A tryptophan on one of the target's helices sits amid a site that mixes aromatic rings with charged side chains. The target is a HEPN domain-containing protein from Bacteroidota, possibly just one domain of it, and the binder is a helical minibinder of 82 residues.

Target sequence: MLSVNEQNEYLDKHIPYRLNSLRAWDLYKLRRKAIEYDKEEDQRKCNWQSEYLDPAFEISIVFARALIQFLGLTCRGNQLEYFVSKMNEDVQVWDVIPGKPPYPISNLKNHEKQHLCNLIKMANKATAHMTTKYSTDEEFESLEPGRELIFNMVLEYVDNINTTNLWWLNESRD

Starting binder: GEEKLAKKYLEIERAFSSGSDEDGPFSRKFFEEMKEEFRRTRKENPGESLYSFLKKKNLSKEEVEVVFHLLHAILIVSDYYS

The predicted pose of the binder on its target:
Amino acid sequence: MLSVNEQNEYLDKHIPYRLNSLRAWDLYKLRRKAIEYDKEEDQRKCNWQSEYLDPAFEISIVFARALIQFLGLTCRGNQLEYFVSKMNEDVQVWDVIPGKPPYPISNLKNHEKQHLCNLIKMANKATAHMTTKYSTDEEFESLEPGRELIFNMVLEYVDNINTTNLWWLNESRD
Amino acid sequence: GEEKLAKKYLEIERAFSSGSDEDGPFSRKFFEEMKEEFRRTRKENPGESLYSFLKKKNLSKEEVEVVFHLLHAILIVSDYYS
Repeated sequence: MLSVNEQNEYLDKHIPYRLNSLRAWDLYKLRRKAIEYDKEEDQRKCNWQSEYLDPAFEISIVFARALIQFLGLTCRGNQLEYFVSKMNEDVQVWDVIPGKPPYPISNLKNHEKQHLCNLIKMANKATAHMTTKYSTDEEFESLEPGRELIFNMVLEYVDNINTTNLWWLNESRD
Repeated sequence: GEEKLAKKYLEIERAFSSGSDEDGPFSRKFFEEMKEEFRRTRKENPGESLYSFLKKKNLSKEEVEVVFHLLHAILIVSDYYS
């Protein structure tokens, strides 16, 4: 059971920290378009990709799964289901906001449920073993709608998140 | 537009990836300084976004967009391992 101070630390720090990573999906999209104009840049000499882009993307996927599970959801057999962790150390939304139920699955359309399941499945692959980090650009792009969705779900469902710590949320980028 | 942004992306990515510590634009030194300056700005003005911070720099529209994306990834990785 979390103290009030621990609950506030999640709202002020731990949730915003994870939310900041979710927009990494844009980074692959921009790079992929750029390479279409100059195929020679698709060489393995680019330290930027291996040092920052790939790790940032992987972090965003792992945090997306963590946030879905924080809301009390998981994917089993390609179906989104309610999930209550049996690990005492795990923190879910009702631990931070007492009395808060799991995010209601009924609020989600079928394609939204599939987007979340796709994120969970990719995160499970990324954490379970050394698989191909060379997934196709199409596979990475397929995860974009899910990461945007879980970002918005957390912001809408979790009361009193300290949004000043979301260092890109308050921008007007049009 | 789209080609101009793509060319700028590859130009800046290449400058960052060269590994040079020289003071050329968009070097590793440039990004390290931007990261640290943004973190200091955040301490003084907690509501400052990364995009609004970069718009105050002497950068073109395309440069702001590219630097935003690169610095975004740098911040994610740096915060994760800190």

That tryptophan, the target's Trp48, meets binder helices 1 and 4, while binder helices 2 and 3 reach a target loop around Trp167. Every structure and outcome here is a model's prediction, untested in the laboratory. Each candidate makes replacements in the incumbent, the best binder so far, and is compared with it.

## Candidate 1

Glu2→Tyr, Glu13→Phe and Arg14→Lys, all in helix 1, are predicted to impair binding severely. The two glutamates give up salt bridges to the target's Lys33 and Arg31. Tyr2 still lies against Lys33, and Phe13 against target Cys46 and Trp48, but neither ring supplies a negative charge. Lys14 trades target Glu41 for Asp38. Lost charge pairing is a plausible cause, and the starting design remains the incumbent.

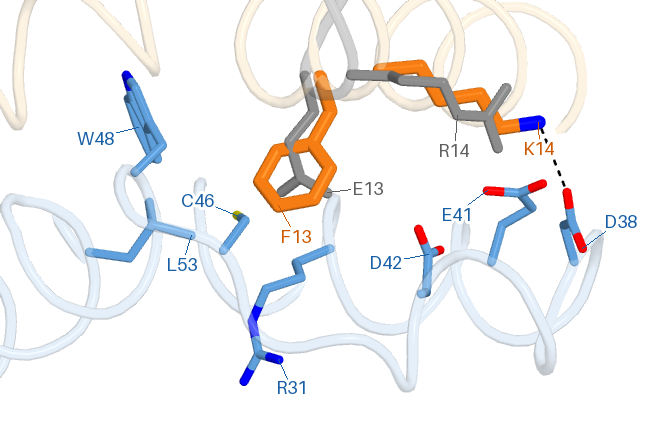
Glu13→Phe and Arg14→Lys near target Arg31, Asp38, Glu41 and Trp48, with old side chains in gray, new ones in orange and target residues in blue. Throughout, dashed lines are the polar contacts of just the one model drawn; the text follows the consensus of the predictions, so the two can differ.

## Candidate 2

With Arg42→Tyr and Ser49→Leu, the binder underperforms in silico. Arg42, in helix 2, hydrogen-bonds to the backbone of target Thr164 and rests on Trp167; tyrosine bonds to Asn165 instead. Leu49, in a loop, presses against target Trp167 and Glu171, which serine only grazes. The extra packing evidently does not offset whatever the pair costs, and both are dropped.

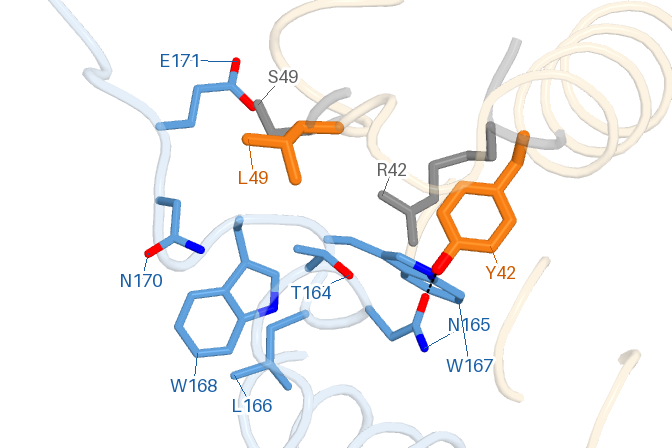
Ser49→Leu and Arg42→Tyr beside target Thr164, Asn165, Trp167 and Glu171.

## Candidate 3

Ala6→Ile, His69→Leu and Leu70→Met are predicted to improve binding. In helix 1, Ile6 keeps alanine's contacts with target Ala34 and Tyr37 and also reaches Lys33. In helix 4, Leu69 stays on target Leu27 while exchanging Leu30 for Asp26, and Met70 takes over leucine's place against Trp48. Elsewhere, binder Glu3 gains a hydrogen bond to target Tyr37, and binder Glu13 a salt bridge to target Arg44.

Fuller nonpolar coverage of the target's helices may explain the gain, though no single replacement can take the credit. This candidate becomes the incumbent.

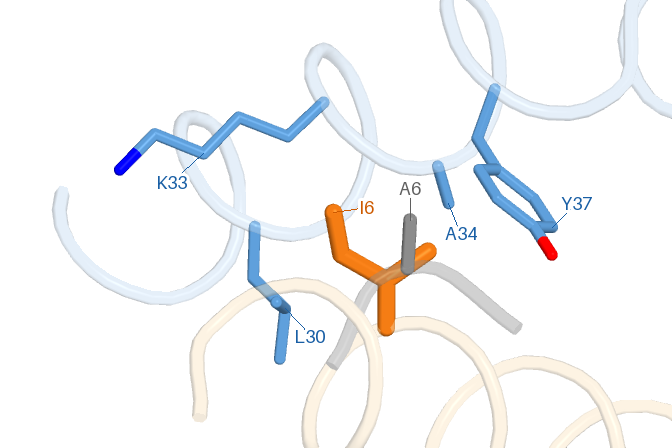
Ala6→Ile among target Leu30, Lys33, Ala34 and Tyr37.

## Candidate 4

The combination of Glu3→Phe, Tyr51→Trp and Glu65→Asp leaves predicted binding about the same. Phe3 retains contact with target Tyr37 but cannot make glutamate's hydrogen bond. At position 51, in helix 3, contact shifts from target Asn170 to Glu171, and neither acid at 65 engages the target steadily. These positions appear tolerant, and the incumbent stands.

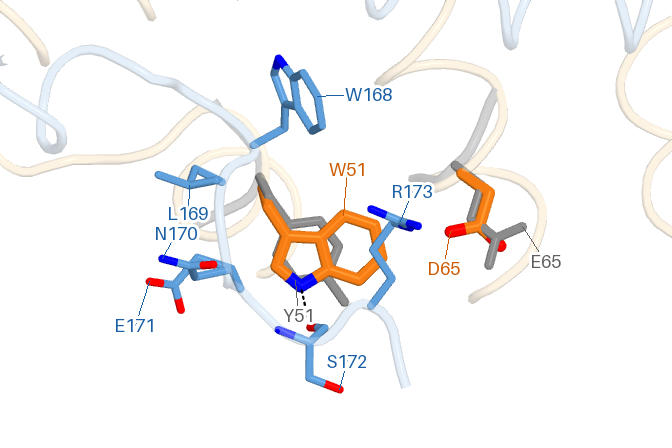
Tyr51→Trp and Glu65→Asp with the target stretch from Trp168 to Arg173.

## Candidate 5

Ala73→Phe and Asp79→Tyr, both in helix 4, underperform badly in silico. Alanine only skims the target, whereas Phe73 meets its Arg23, Ala24, Leu27 and Ala56. Tyr79 keeps aspartate's contact with target Tyr17 and adds Trp167. More contact need not mean a better fit: a large ring may crowd the space where helix 4 settles. Neither replacement is kept.

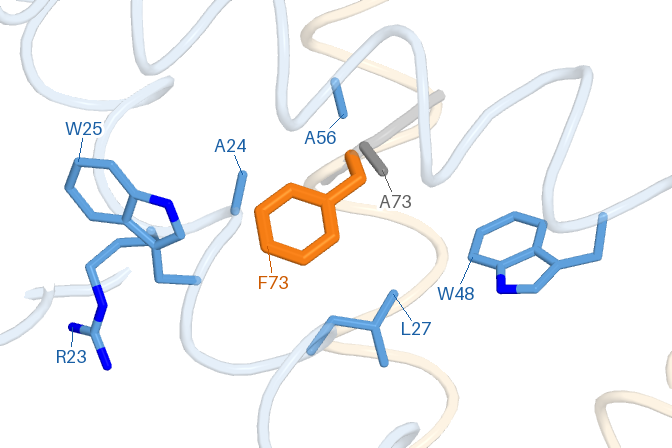
Ala73→Phe among target Arg23, Ala24, Leu27 and Ala56.

## Candidate 6

Pairing Glu3→Phe with Glu13→Trp is predicted to impair binding. Trp13 spreads across target Arg31, Glu41, Cys46 and Trp48 but forfeits the salt bridge to Arg44, and binder Tyr9 loses its hydrogen bond to target Trp48. Phe3 again rests on target Tyr37 and was tolerated in candidate 4, so suspicion falls on position 13. An acid seems to suit the nearby arginines better than a ring does. The incumbent is unchanged.

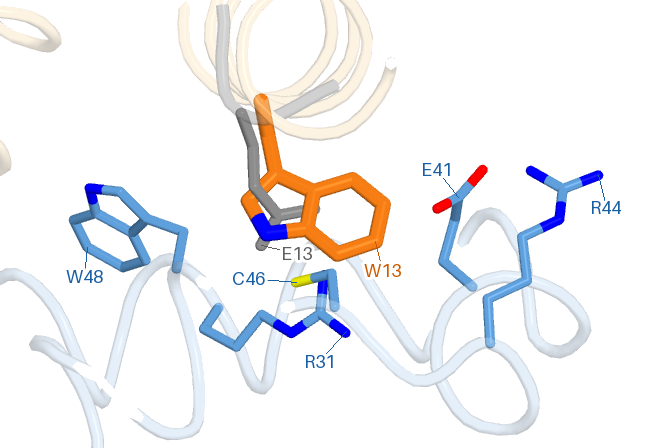
Glu13→Trp with target Arg31, Glu41, Arg44, Cys46 and Trp48.

## Candidate 7

A binder carrying Tyr9→Leu and Phe38→Leu underperforms in silico. Tyr9, in helix 1, spans target Leu27, Leu30, Arg31 and Ala34 and hydrogen-bonds to Trp48; leucine keeps only Leu30 and Arg31. In helix 2, Leu38 loses the phenylalanine's hold on target Trp167. Leucine preserves hydrophobicity but probably lacks the reach of these rings, and the pair is discarded.

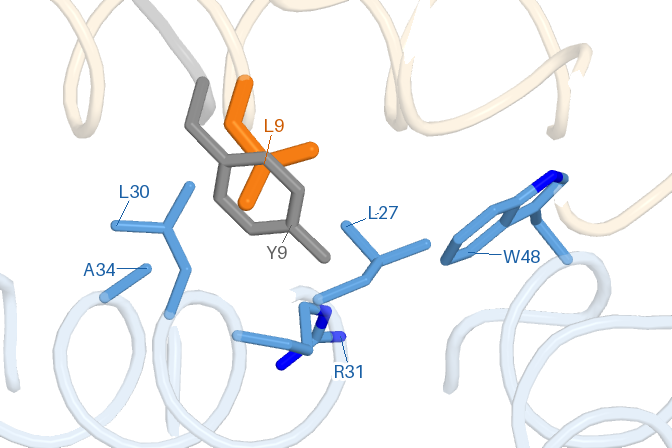
Tyr9→Leu beside target Leu27, Leu30, Arg31, Ala34 and Trp48.

## Candidate 8

Leu10→Arg and Tyr80→Ile are predicted to impair binding sharply. Arg10, in helix 1, keeps leucine's contact with target Ala34 but not Glu41, and the binder's Glu13 and Arg14 lose salt bridges to target Arg44 and Asp38. At the end of helix 4, Ile80 preserves tyrosine's contacts with target Ile59 and Phe63 and its backbone hydrogen bond to Tyr17. These contacts do not settle which replacement is responsible, and neither is adopted.

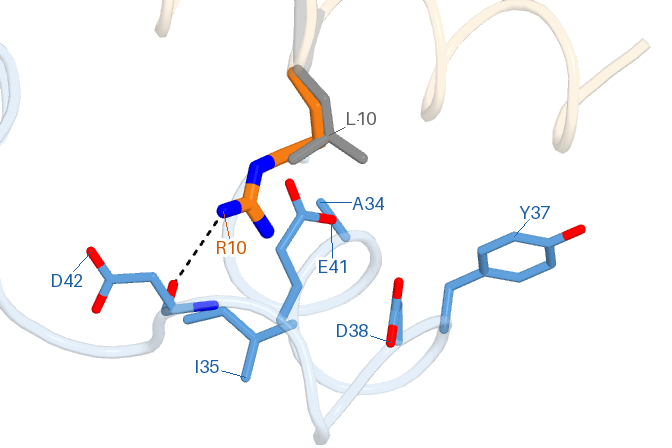
Leu10→Arg near target Ala34, Asp38 and Glu41.

## Candidate 9

Leu10→Arg, Phe16→Leu and Phe68→Gln together perform about as well as the incumbent in silico. Here Arg10 keeps both target Ala34 and Glu41 and hydrogen-bonds to the Ala34 backbone. Leu16, in helix 1, retains target Trp48 but lets go of Tyr52. Gln68, in helix 4, only brushes target Arg23 and Trp168, the tryptophan on which phenylalanine rests.

Arginine can therefore be accommodated at 10, which indirectly implicates Ile80 in the previous result. The incumbent stays.

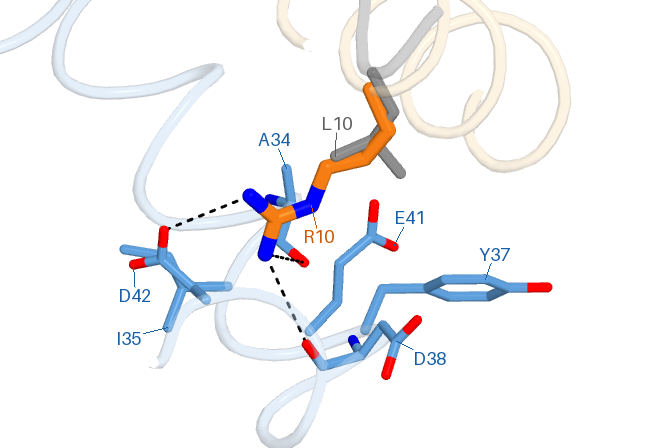
Leu10→Arg with target Ala34, Tyr37 and Glu41.

## Candidate 10

Ile6→Leu, Glu22→Pro and Arg42→Gln make no appreciable difference to predicted binding. Leu6 covers the same target residues as isoleucine: Lys33, Ala34 and Tyr37. Loop position 22 has no stable contact before or after. Gln42 gives up arginine's hydrogen bonds to target Thr164 and Asn165, which suggests those bonds are dispensable. Nothing is carried forward.

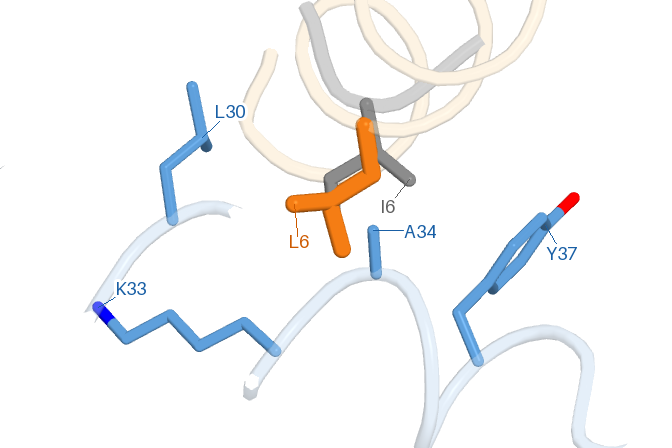
Ile6→Leu against target Lys33, Ala34 and Tyr37.

## Candidate 11

The set Tyr9→Leu, Leu69→Asn and Val77→Phe underperforms by a wide margin in silico. Leu9 again loses target Leu27, Ala34 and the hydrogen bond to Trp48. Asn69 loses target Asp26 and sets a polar amide against Leu27. Phe77, in helix 4, meets target Tyr52 and Pro55 but no longer Ala56, perhaps because the ring cannot sit as deeply as valine. Any of these could contribute, and all are dropped.

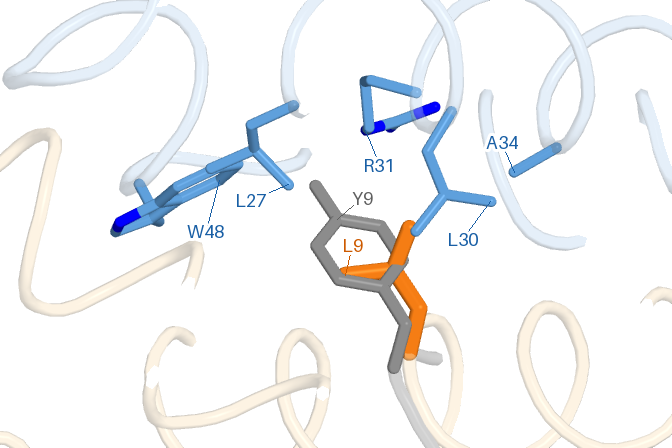
Tyr9→Leu amid target Leu27, Leu30, Arg31, Ala34 and Trp48.

## Candidate 12

Glu32→Pro, Gly47→Asn and Tyr80→Trp are predicted to impair binding. The contacts offer no explanation: position 32 stays clear of the target, loop position 47 still grazes target Thr164, and Trp80 keeps tyrosine's contacts with target Tyr17, Ile59 and Phe63. Proline may strain helix 2, or the larger ring may fit less well. The incumbent holds.

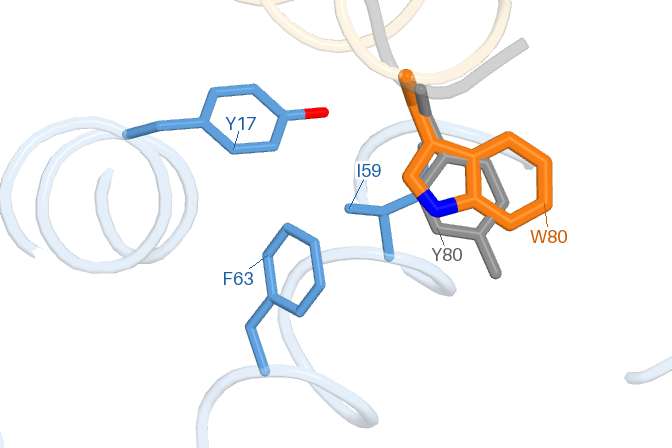
Tyr80→Trp with target Tyr17, Ile59 and Phe63.

## Candidate 13

With Arg14→Lys and Arg28→Pro, predicted binding is essentially unchanged. Lys14 loses the salt bridges to target Asp38 and Glu41, though it also escapes an unfavorable approach to Arg44. Pro28, in helix 2, loses the bridge to target Glu51, and binder Glu13 loses its bridge to target Arg44. These ion pairs seem to contribute little overall, perhaps because water competes for them. Lys14 thus looks an unlikely culprit in candidate 1. The incumbent is retained.

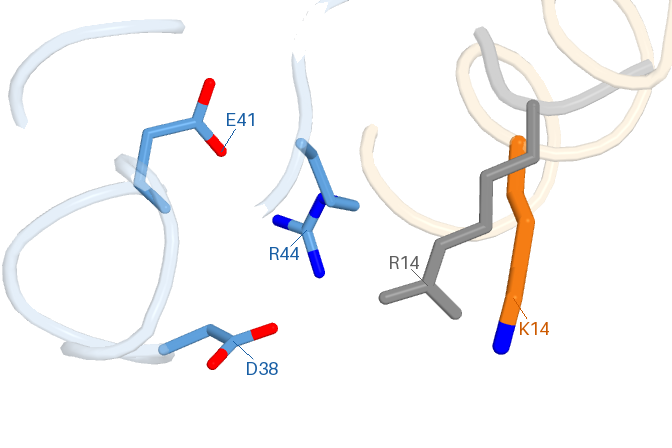
Arg14→Lys near target Asp38, Glu41 and Arg44.

## Candidate 14

Phe38→His and Ile74→Gly are predicted to impair binding greatly. His38 makes no lasting contact where phenylalanine lies against target Trp167. Ile74, in helix 4, nestles against target Trp48 and Tyr52, which glycine scarcely reaches. Removing that side chain probably leaves a gap beside the rings, and glycine also tends to destabilize helices. Both replacements are set aside.

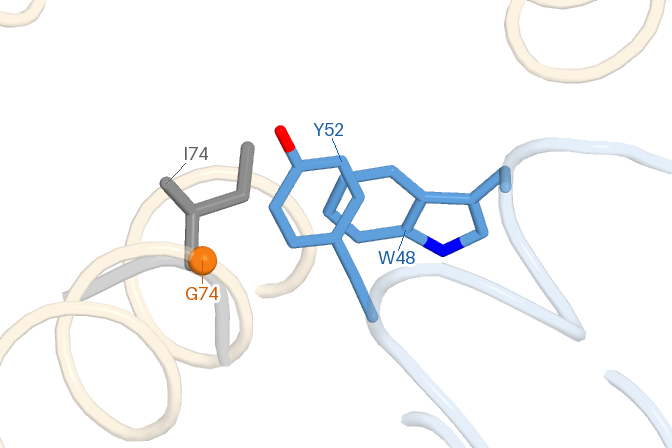
Ile74→Gly beside target Trp48 and Tyr52.

## Candidate 15

Ile6→Met, Arg42→Phe and Val77→Tyr underperform markedly in silico. Met6 maintains contact with target Lys33, Ala34 and Tyr37, while Phe42 loses arginine's hold on target Thr164 and Asn165. Tyr77, like Phe77 before it, keeps target Tyr52 and Pro55 but loses Ala56. Since Gln42 shed the same hydrogen bonds without apparent cost, a ring at 77 or 42 is a likelier problem than the missing bonds. The incumbent remains.

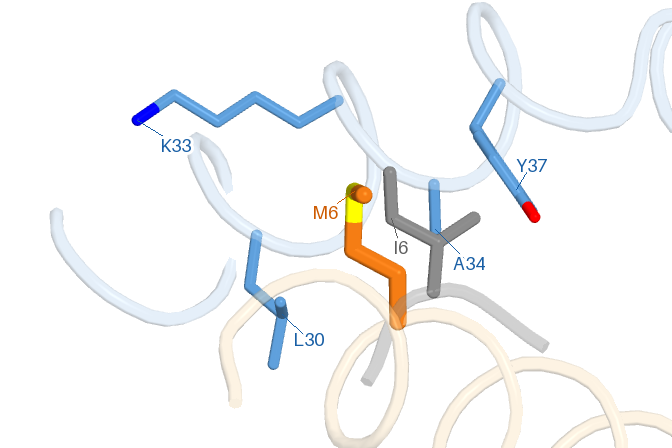
Ile6→Met among target Leu30, Lys33, Ala34 and Tyr37.

## Candidate 16

For Glu2→Pro, Glu13→Ile and Tyr80→Trp, the prediction is a large impairment of binding. Pro2 loses target Lys33 altogether. Ile13 gives up target Arg44 and Trp48, and lies only loosely near Leu30, Arg31 and Ala34. Trp80 keeps target Ile59 and Phe63 but loses the backbone hydrogen bond to Tyr17. The binder's Glu3 and Tyr9 also lose their hydrogen bonds, suggesting that helix 1 has shifted. None of the replacements is kept.

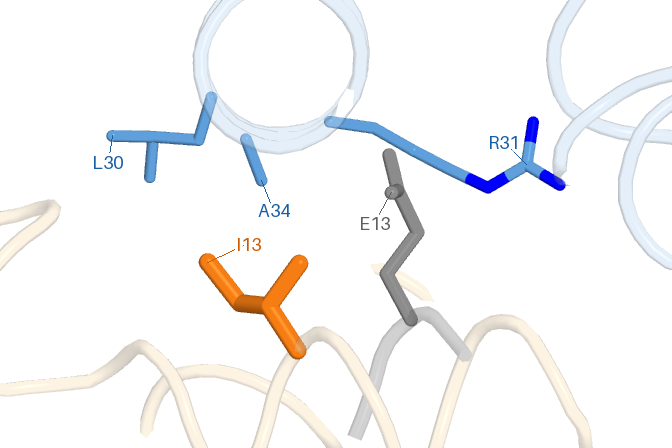
Glu13→Ile near target Leu30, Arg31 and Ala34, with the old binder laid onto the new pose.

## Candidate 17

With Ser17→Asn and Phe68→Glu, the binder outperforms the incumbent in silico. Serine, in helix 1, makes only glancing contact, whereas Asn17 rests on target Cys46 and hydrogen-bonds to the backbone of Asn47 and Trp48. Glu68 trades phenylalanine's contact with target Trp168 for salt bridges to Arg23 and Arg173. Binder Ser49 also gains a hydrogen bond to target Glu171, and binder Lys55 a salt bridge to target Asp174.

Neutral Gln68 brought no gain in candidate 9, so the charge may matter, but its effect cannot be separated from that of Asn17. Both replacements are carried forward.

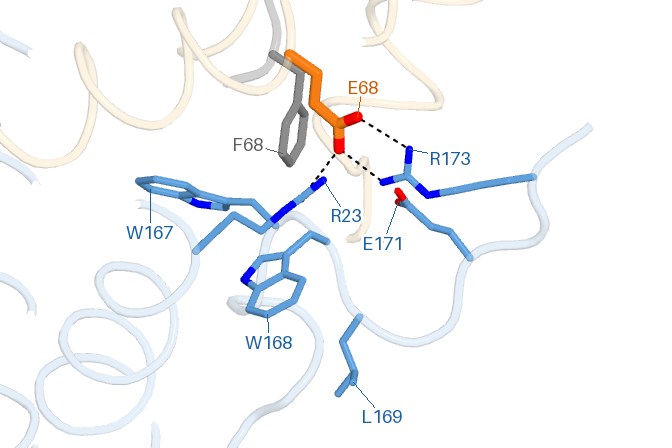
Phe68→Glu with target Arg23, Trp168 and Arg173.

## What the target asks of a binder

Candidate 17 is the best design overall. It outperforms the starting binder in silico, has a confidently predicted interface, and carries Ala6→Ile, Ser17→Asn, Phe68→Glu, His69→Leu and Leu70→Met.

Final binder: GEEKLIKKYLEIERAFNSGSDEDGPFSRKFFEEMKEEFRRTRKENPGESLYSFLKKKNLSKEEVEVVELMLHAILIVSDYYS

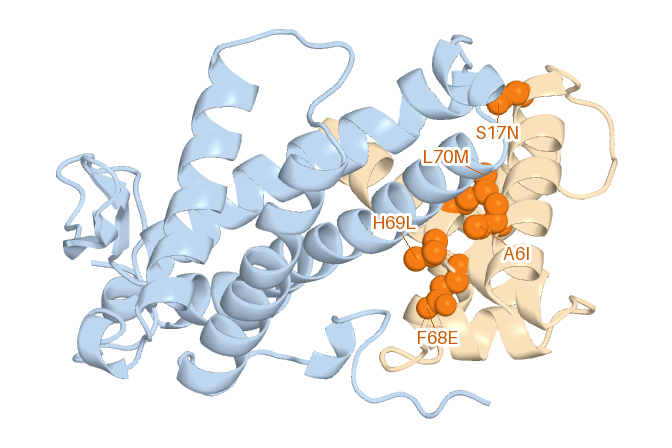
The final complex, with the target in pale blue, the binder in pale orange and side chains that differ from the start as orange spheres.

Because replacements came in groups, preferences at single positions are inferences. Along helix 1, the predictions favor isoleucine or leucine at 6 against target Ala34 and Tyr37, Tyr9 reaching target Trp48, Glu13 near target Arg31, and Asn17 bonding to the target's backbone.

Along helix 4, they favor Glu68 paired with target Arg23 and Arg173, followed by closely fitted nonpolar side chains: Leu69 on target Leu27, Met70 and Ile74 on target Trp48, and Val77 by target Ala56. Binder Tyr80 covers target Ile59 and Phe63, while binder Phe38 meets target Trp167. The binder's His72, Leu75 and Ile76 also line the interface but were never varied.

The predictions tolerate some change at binder positions 3, 14, 28 and 51. They argue against hydrophobic replacements for Glu13, rings at 42, 73 or 77, exchanging Tyr9, Phe38 or Tyr80, and stripping away the side chain of Ile74.